# Antibody interface with a Pedobacter DUF6965 protein

The target was a DUF6965 domain-containing protein from Pedobacter, and the sequence used may be a single domain of it. The binder was an antibody Fv.

Target sequence: MSIEELEAYFTGINLPDQIELERGVMVMNVPLFLESHLNYVKINPDLRSAEVFIHRLNQLKDRLEELNA

Starting Fv: VH: EVQLVESGGALVQPGRSLRLSCAASGFTFSGHDMHWVRQAPGKGLEWVSGIISDGSAAGYADSVKGRFTISRDNAKNSLYLQVNSLRAEDTALYYCVKESYERVGGSLTPIPFGYWGQGTLVTVSS VL: DIVMTQFPLSLPVTPGEPASISCRSSQSLLNSSGKNLLDWYLQKPGQSPQLLIYLASNRFSGVPDRFSGSGSGTDFTLKISRVEAEDVGVYYCMQSRRRATFGQGTRLEIK

In silico complex, binder last:
């Protein structure tokens, strides 16, 4: 998903406090993780590191969908 | 050329602590997730811990959770594993391992554990 | 944790013949994006492991085309169409859908 689509997806949804992503990555503060990644991408849209952050946001979306399915 | 050089392994008594280090070069260290994988002598591979590129999230195997702490210093291109309360079963060669995000056909594709160091040996014996 | 089981554990092969190694997971490795989070590694004698196959079926850079991976969900296979002497070593499957776990290894030998 694009950053705009991801931002829209996360708007107004219930976030858990913690979540495990793929490869055993444990996010201990999901709201902070989400906010920091979204802000980084907005400030640095053309960097390769922004693409990595978008990938992690897509992983977060995928995990949330798995938990709610 | 990607290079990963581990250090800090030693022969120690149970209950002691060590700090393992991995010096990285040949790539933009701050852009890549990093891991520690260990291999006991004559045994298979066991993932120990991983940390994402900016250091904001990490994971641990149950066997080391609470005793080991992964960290990174992106300014020094270095990965660390603090190994506390060592036990005999922690005896192993500890590998530093790099993930990649590579673009293939326009899509950013994660390539897990694409590059491994030579390992640093930790021996826990009384 | 997801348990990975490899079969066989020891695989003697005549040079030039095919080889097949199976890997089974205790849970599906298919993620919500339709990707199988299963990789294959080779550890040659005295060396660090090297990646062969990622996402079940993609060859890593520099890996000969005689290596192929297949499977989905819980059952995966690594095939070597014609074994060469340089293929000797221990083969591991690994899942990364959760905390990474490896199979116990398959030792491939020339008989």
């Amino acid at each position: 998903m694009s950053i705009e689509e991801l931002e829209a997806y996360f708007t107004g949804i219930n976030l858990p406090d913690q979540i495990e992503l793929e490869r055993g990555v444990m996010v201990m503060n999901v709201p902070l993780f989400l906010e920091s990644h979204l802000n980084y991408v907005k400030i640095n849209p053309d960097l390769r590191s922004a693409e990595v952050f978008i990938h992690r946001l897509n992983q977060l979306k995928d995990r949330l969908e798995e938990l709610n399915a | 050329e990607v290079q990963l050089v581990e250090s800090g392994g030693a022969l120690v008594q149970p209950g002691r602590s060590l700090r393992l280090s991995c010096a990285a070069s040949g790539f933009t260290f701050s852009g890549h997730d990093m891991h520690w994988v260990r291999q006991a002598p004559g045994k298979g591979l066991e993932w120990v811990s991983g940390i994402i590129s900016d250091g904001s999230a990490a994971g641990y195997a149950d066997s080391v959770k609470g005793r080991f702490t992964i960290s990174r210093d992106n300014a020094k291109n270095s990965l660390y594993l603090q190994v506390n309360s060592l036990r005999a079963e922690d005896t192993a060669l500890y590998y530093c391992v790099k993930e990649s995000y590579e673009r293939v056909g326009g899509s950013l594709t994660p390539i897990p554990f694409g590059y491994w160091g030579q390992g640093t040996l930790v021996t826990v014996s009384s | 944790d997801i348990v990975m089981t490899q079969f066989p554990l020891s695989l003697p092969v005549t040079p030039g013949e095919p080889a097949s190694i199976s890997c089974r997971s205790s849970q599906s490795l298919l993620n919500s994006s339709g990707k199988n989070l299963l990789d294959w590694y080779l550890q040659k004698p005295g060396q660090s492991p090297q990646l062969l196959i990622y996402l079940a079926s993609n060859r890593f850079s520099g890996v000969p085309d005689r290596f192929s991976g297949s499977g989905s969900g819980t059952d995966f296979t690594l095939k070597i169409s014609r074994v060469e002497a340089e293929d000797v070593g221990v083969y591991y499957c690994m899942q990364s859908r959760r905390r990474a776990t490896f199979g116990q290894g398959t030792r491939l030998e020339i008989k």

The site combined a strand-and-loop stretch of the target, E20 to V27, with neighboring helices carrying R48, E51, V52, H55, R56, D62, R63 and E66. Numbering is sequential along each chain and follows no antibody scheme.

All structures and outcomes here were computed from models of the interface, and none was measured. Each mutant was built on and compared with the template, meaning the best design up to that point.

## The loop at target R23 and its surroundings

The first mutant combined heavy-chain R103W with light-chain L37Q and R99E. R103 had formed a salt bridge with target E51, while L37 and R99 had rested against target E22 and G24, respectively. Should these changes be adopted, the prediction ran, the target would be held far more weakly. No reliable pose emerged. Removing two positive charges near acidic target residues may have hurt, but the changes could not be weighed separately.

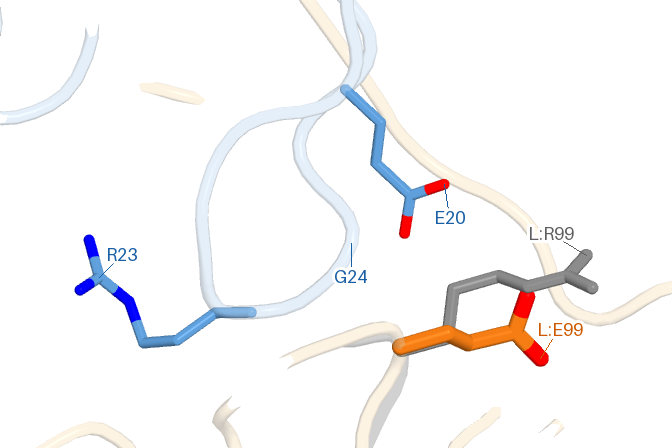
Light-chain R99E is overlaid on the template's pose, with the old side chain gray, the new one orange, and target E20, R23 and G24 blue. Each close-up shows one of several predicted models, with close polar atoms joined by dashes; only those that persist from model to model count as bonds in the text.

Heavy-chain I52D, G59V and Y101Q came next. I52 had lain against target V25 and R56, G59 had grazed target G24 and M26, and Y101 had hydrogen-bonded to target R23 and R48 while covering V52 and H55. As long as these changes were included, the binder was predicted to fall far short of the template. Its placement was uncertain, though trading two largely nonpolar contacts for polar groups was a plausible cost.

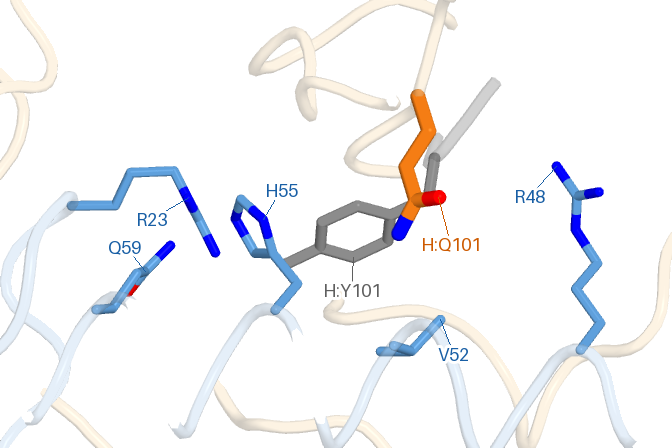
Heavy-chain Y101Q is overlaid on the template's pose beside target R23, R48, V52 and H55.

Another mutant joined heavy-chain L108H to light-chain N31S and S32E. L108 had touched target E51 and V52, N31 had hydrogen-bonded to target E22, and S32 had sat against target D62. With these changes, the binder was expected to bind far less tightly. The new contacts were unresolved, but a glutamate beside target D62 could have added repulsion.

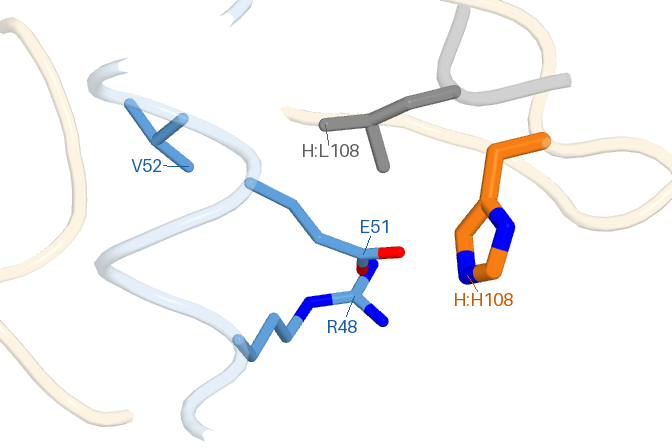
Heavy-chain L108H is overlaid on the template's pose near target R48, E51 and V52.

Light-chain R99L altered only the CDR-L3 arginine lying against target G24. When it was introduced, predicted binding declined sharply, and the model gave no dependable pose. Branched, uncharged leucine was probably a poor substitute for a long, positive side chain near target E20 and E22, which suggested that R99E had also been costly.

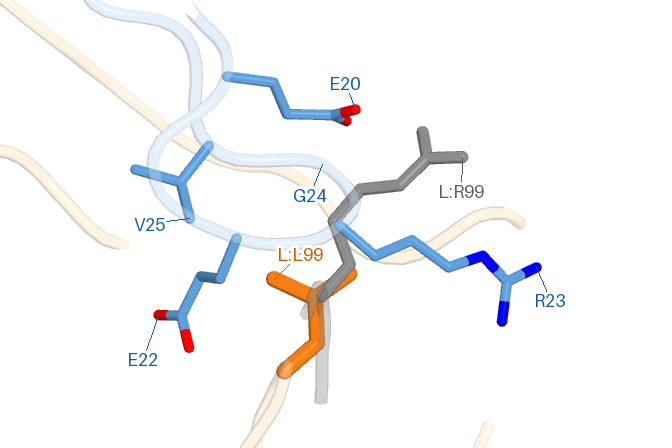
Light-chain R99L is shown with target E20, E22, R23 and G24.

Heavy-chain D33F replaced the CDR-H1 aspartate that formed salt bridges with target R23 and R56. Were it adopted, the target would be held far more weakly, according to the model. The complex could not be placed with confidence. Phenylalanine presumably left both arginines without their shared countercharge and added bulk between them.

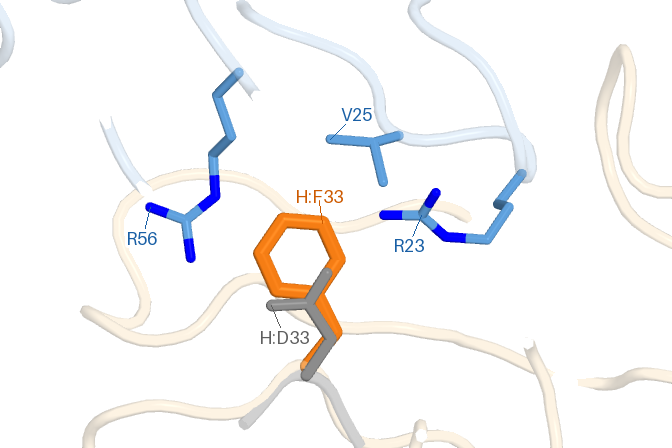
Heavy-chain D33F is overlaid on the template's pose by target R23, V25 and R56.

Light-chain A100P changed a CDR-L3 residue that had no consistent contact with the target. As long as it was included, the binder was predicted to outbind the template, and this mutant became the new template. The proline packed against target R23, although the backbone hydrogen bond between heavy-chain Y101 and target R48 was lost. The ring likely helped enclose R23 and may have stiffened the binder's loop.

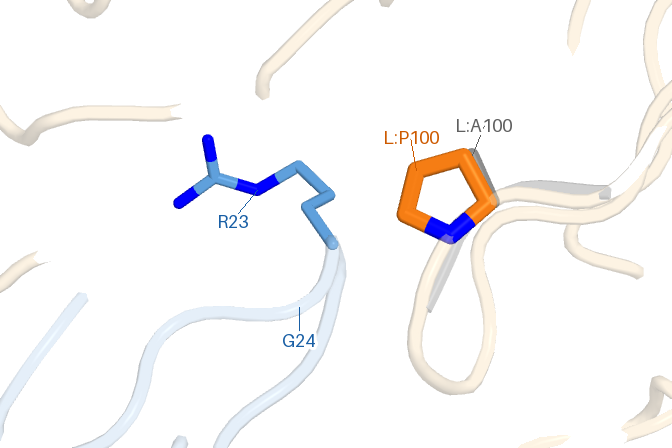
Light-chain A100P is shown beside target R23 and G24.

## CDR-L3 and the target's helical face

Heavy-chain I52R and P110F were combined with light-chain S96R. I52 had contacted target V25 and R56, P110 had contacted target R23 and H55, and S96 had met target R23 through packing and a backbone hydrogen bond. With all three, the binder was expected to bind much less tightly. No trustworthy pose was found. Larger side chains may have crowded target R23, with two of them also bringing like charge.

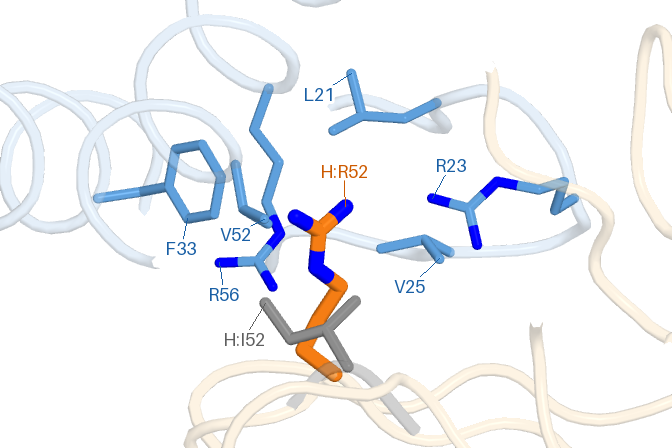
Heavy-chain I52R is overlaid on the template's pose among target R23, V25, F33 and R56.

Light-chain R98K exchanged one positive residue for another. R98 had formed a salt bridge with target E66, lain against target R63 despite their like charges, and made backbone hydrogen bonds with target R23 and G24. When lysine was introduced, predicted binding fell steeply. Of those contacts, only the backbone bond to G24 survived. Charge alone was apparently insufficient without arginine's reach and flat guanidinium group.

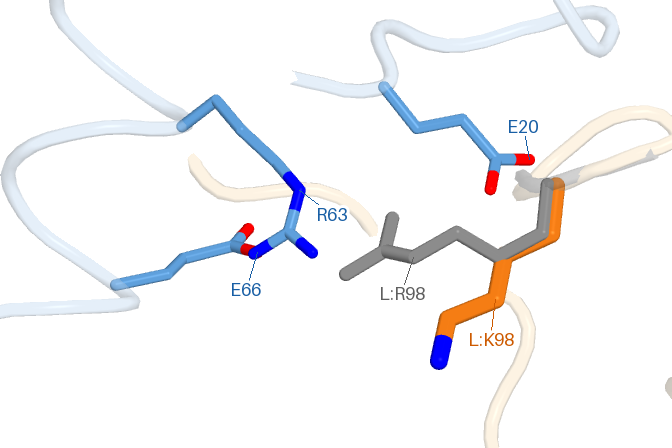
Light-chain R98K is shown with target E20, R63 and E66.

The next mutant carried heavy-chain S53Q and P110Y with light-chain P100Y. S53 had hydrogen-bonded to target R56, both prolines had touched target R23, and P110 had also met target H55. Should this set be adopted, the modelled hold on the target would be far weaker. The resulting geometry was uncertain, but two tyrosines may have been too large for spaces that had housed prolines.

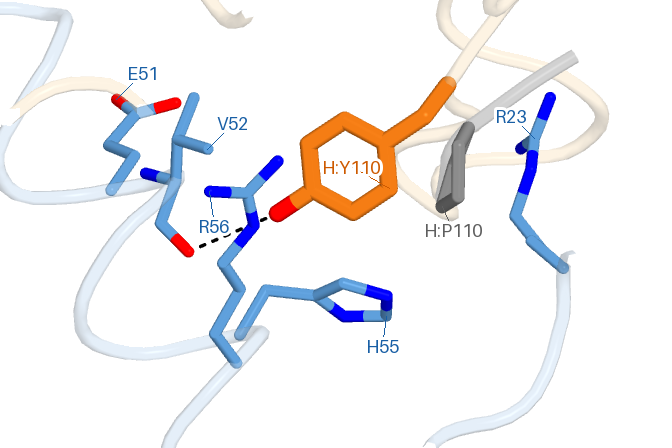
Heavy-chain P110Y is shown near target R23, V52, H55 and R56.

Heavy-chain I52V trimmed the CDR-H2 side chain resting on target V25 and R56. As long as it was included, the binder was predicted to track the template closely, so the template kept isoleucine. Valine preserved both contacts, and heavy-chain D54 gained a salt bridge with target R56. A smaller nonpolar residue seemed adequate, and the added bridge brought no evident net benefit.

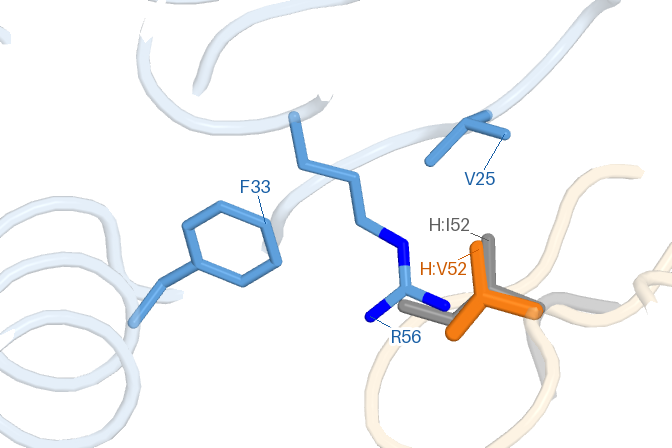
Heavy-chain I52V is shown with target V25, F33 and R56.

Light-chain R98G removed the side chain that reached target R63 and E66. With glycine there, the binder was expected to bind far less tightly, and its pose was unreliable. As with lysine, losing the arginine contacts was the likely cause, perhaps compounded by a looser backbone opposite target G24.

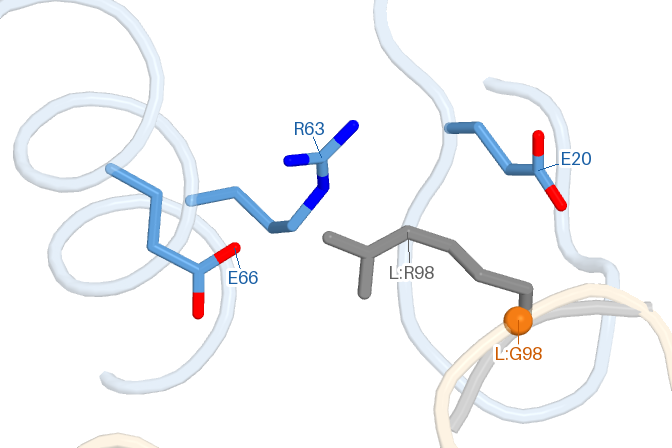
Light-chain R98G is overlaid on the template's pose near target E20, R63 and E66.

## CDR-H2 and the target strand from G24 to V27

Heavy-chain A57V enlarged a residue that had only brushed target V25, M26 and V27. When it was introduced into the template, predicted binding declined. Valine reached target F33, and the binder adopted a different pose. The branched side chain may not have fitted beside the strand without displacing the Fv.

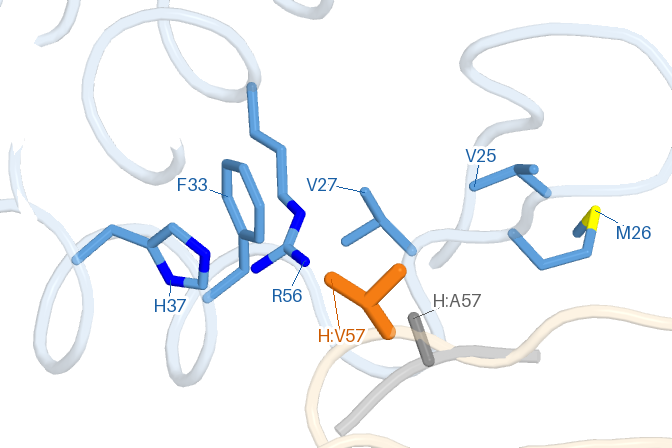
Heavy-chain A57V is shown with target V25, M26, V27 and F33.

Heavy-chain I52R and L108R were then tried with light-chain P100L. I52 had touched target V25 and R56, and P100 had touched target R23. L108 had lain along target R48, E51 and V52, with a backbone hydrogen bond to H55. Were these changes adopted, the target was predicted to be held far more weakly. No clear pose was available to explain this, although new arginines near target R48 and R56 could have been repelled.

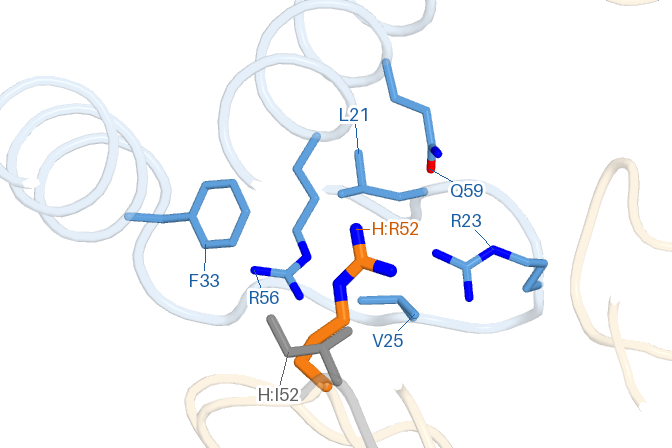
Heavy-chain I52R is overlaid on the template's pose beside target R23, V25, R56 and Q59.

Heavy-chain G59L added a side chain where glycine had skimmed target G24 and M26. As long as it was present, the binder was expected to underperform the template by a wide margin. The model settled on no convincing arrangement. Close approach to the strand probably left little room here, which would also fit the earlier mutant containing G59V.

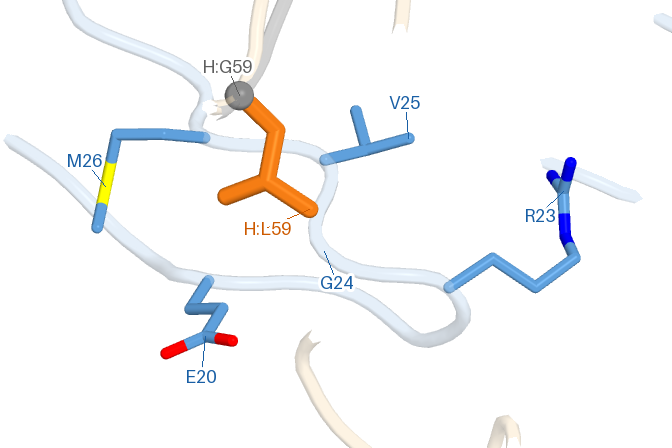
Heavy-chain G59L is overlaid on the template's pose along target R23, G24, V25 and M26.

Heavy-chain H32Y, A58T and S100D were made together. H32 and S100 had lacked lasting target contacts, while A58 had shared a backbone hydrogen bond with target M26. With these changes, the binder was expected to bind more tightly, and all three entered the template.

Y32 now leaned on target R48, T58 kept the backbone bond, and D100 still made no stable contact. Heavy-chain D54 gained a salt bridge with target R56, heavy-chain R103 no longer sat near the like charge of target R48, and light-chain R98 lost its backbone bond to target R23. Better packing and charge pairing may have outweighed that loss, but no single change could be credited.

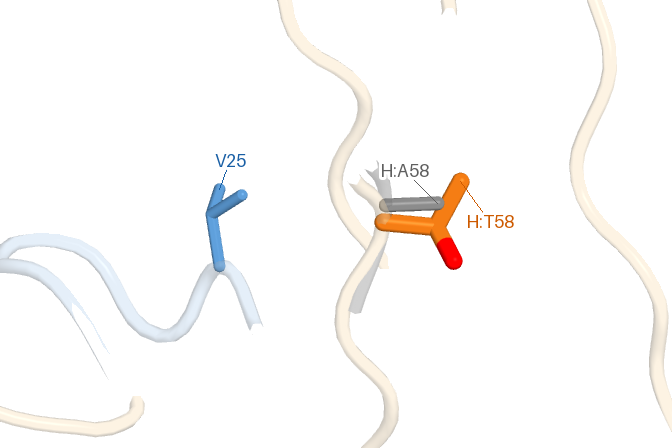
Heavy-chain A58T is shown beside target V25.

Heavy-chain A57I replaced an alanine that, in this template, rested against target V27. When it was introduced, predicted binding dropped sharply. Isoleucine touched target V25, V27 and F33, but the bridge from heavy-chain D54 to target R56 disappeared. As with valine, the extra bulk seemed to gain contact at the expense of the loop's overall fit.

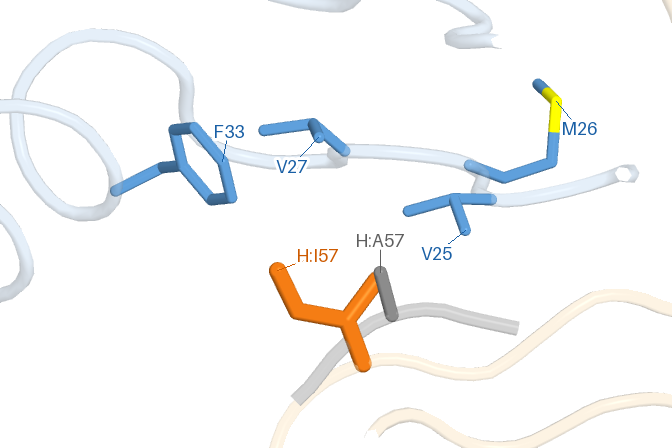
Heavy-chain A57I is shown with target V25, M26, V27 and F33.

Heavy-chain I52L moved the branch point of the side chain lying on target V25 and R56. Should it be adopted, the model indicated, the target would be held more tightly, and the change was kept. Leucine retained both contacts and reached target F33, which heavy-chain S56 now touched as well. Since leucine and isoleucine are the same size, shape probably explained the better fit to this nonpolar patch.

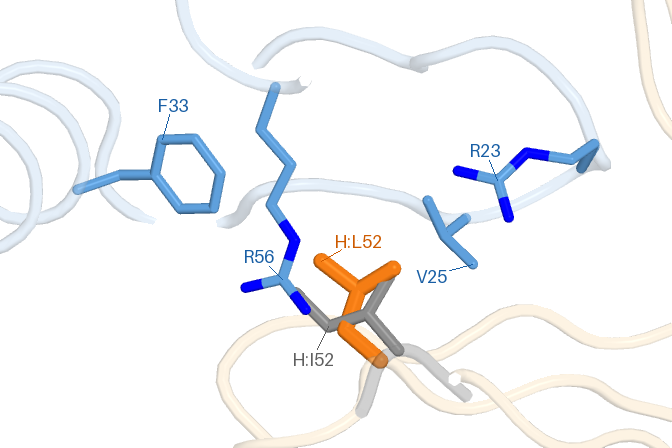
Heavy-chain I52L is shown among target R23, V25, F33 and R56.

## The whole interface

The best design carried light-chain A100P and heavy-chain H32Y, I52L, A58T and S100D. It was predicted to bind far better than the starting Fv, with a confidently modelled interface.

Final Fv: VH: EVQLVESGGALVQPGRSLRLSCAASGFTFSGYDMHWVRQAPGKGLEWVSGILSDGSATGYADSVKGRFTISRDNAKNSLYLQVNSLRAEDTALYYCVKEDYERVGGSLTPIPFGYWGQGTLVTVSS VL: DIVMTQFPLSLPVTPGEPASISCRSSQSLLNSSGKNLLDWYLQKPGQSPQLLIYLASNRFSGVPDRFSGSGSGTDFTLKISRVEAEDVGVYYCMQSRRRPTFGQGTRLEIK

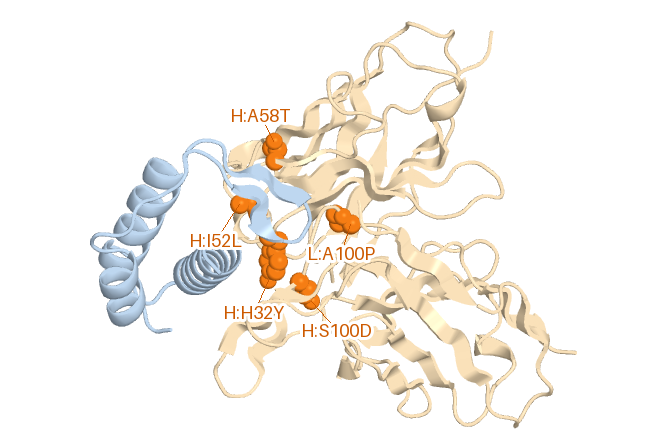
The final complex is shown with the target pale blue, the binder pale orange, and side chains that differ from the start as orange spheres.

The predictions favored acidic partners and compact packing around target R23 and R56. Heavy-chain D33 bridged both arginines, supported by heavy-chain E99 at R23 and by heavy-chain S53 and D54 at R56. Proline suited light-chain position 100, beside target R23. Arginine was preferred at light-chain position 98, reaching target E66, and at light-chain position 99, against target G24.

On the heavy chain, the models favored a medium-sized aliphatic residue at position 52, with leucine the best of those tried. Small residues, A57 and G59, suited either side of position 58 and its backbone bond to target M26. Heavy-chain Y32, Y101, L108 and P110 supplied aromatic and aliphatic cover for the target helix from R48 to H55, though these positions were changed only in combinations.

The predictions argued against removing the charge of heavy-chain D33, enlarging heavy-chain A57 or G59, and replacing light-chain R98 or R99, with even lysine falling short at 98. Charged residues at heavy-chain position 52 and bulky replacements for the prolines near target R23 also looked unfavorable, on the weaker evidence of combined changes.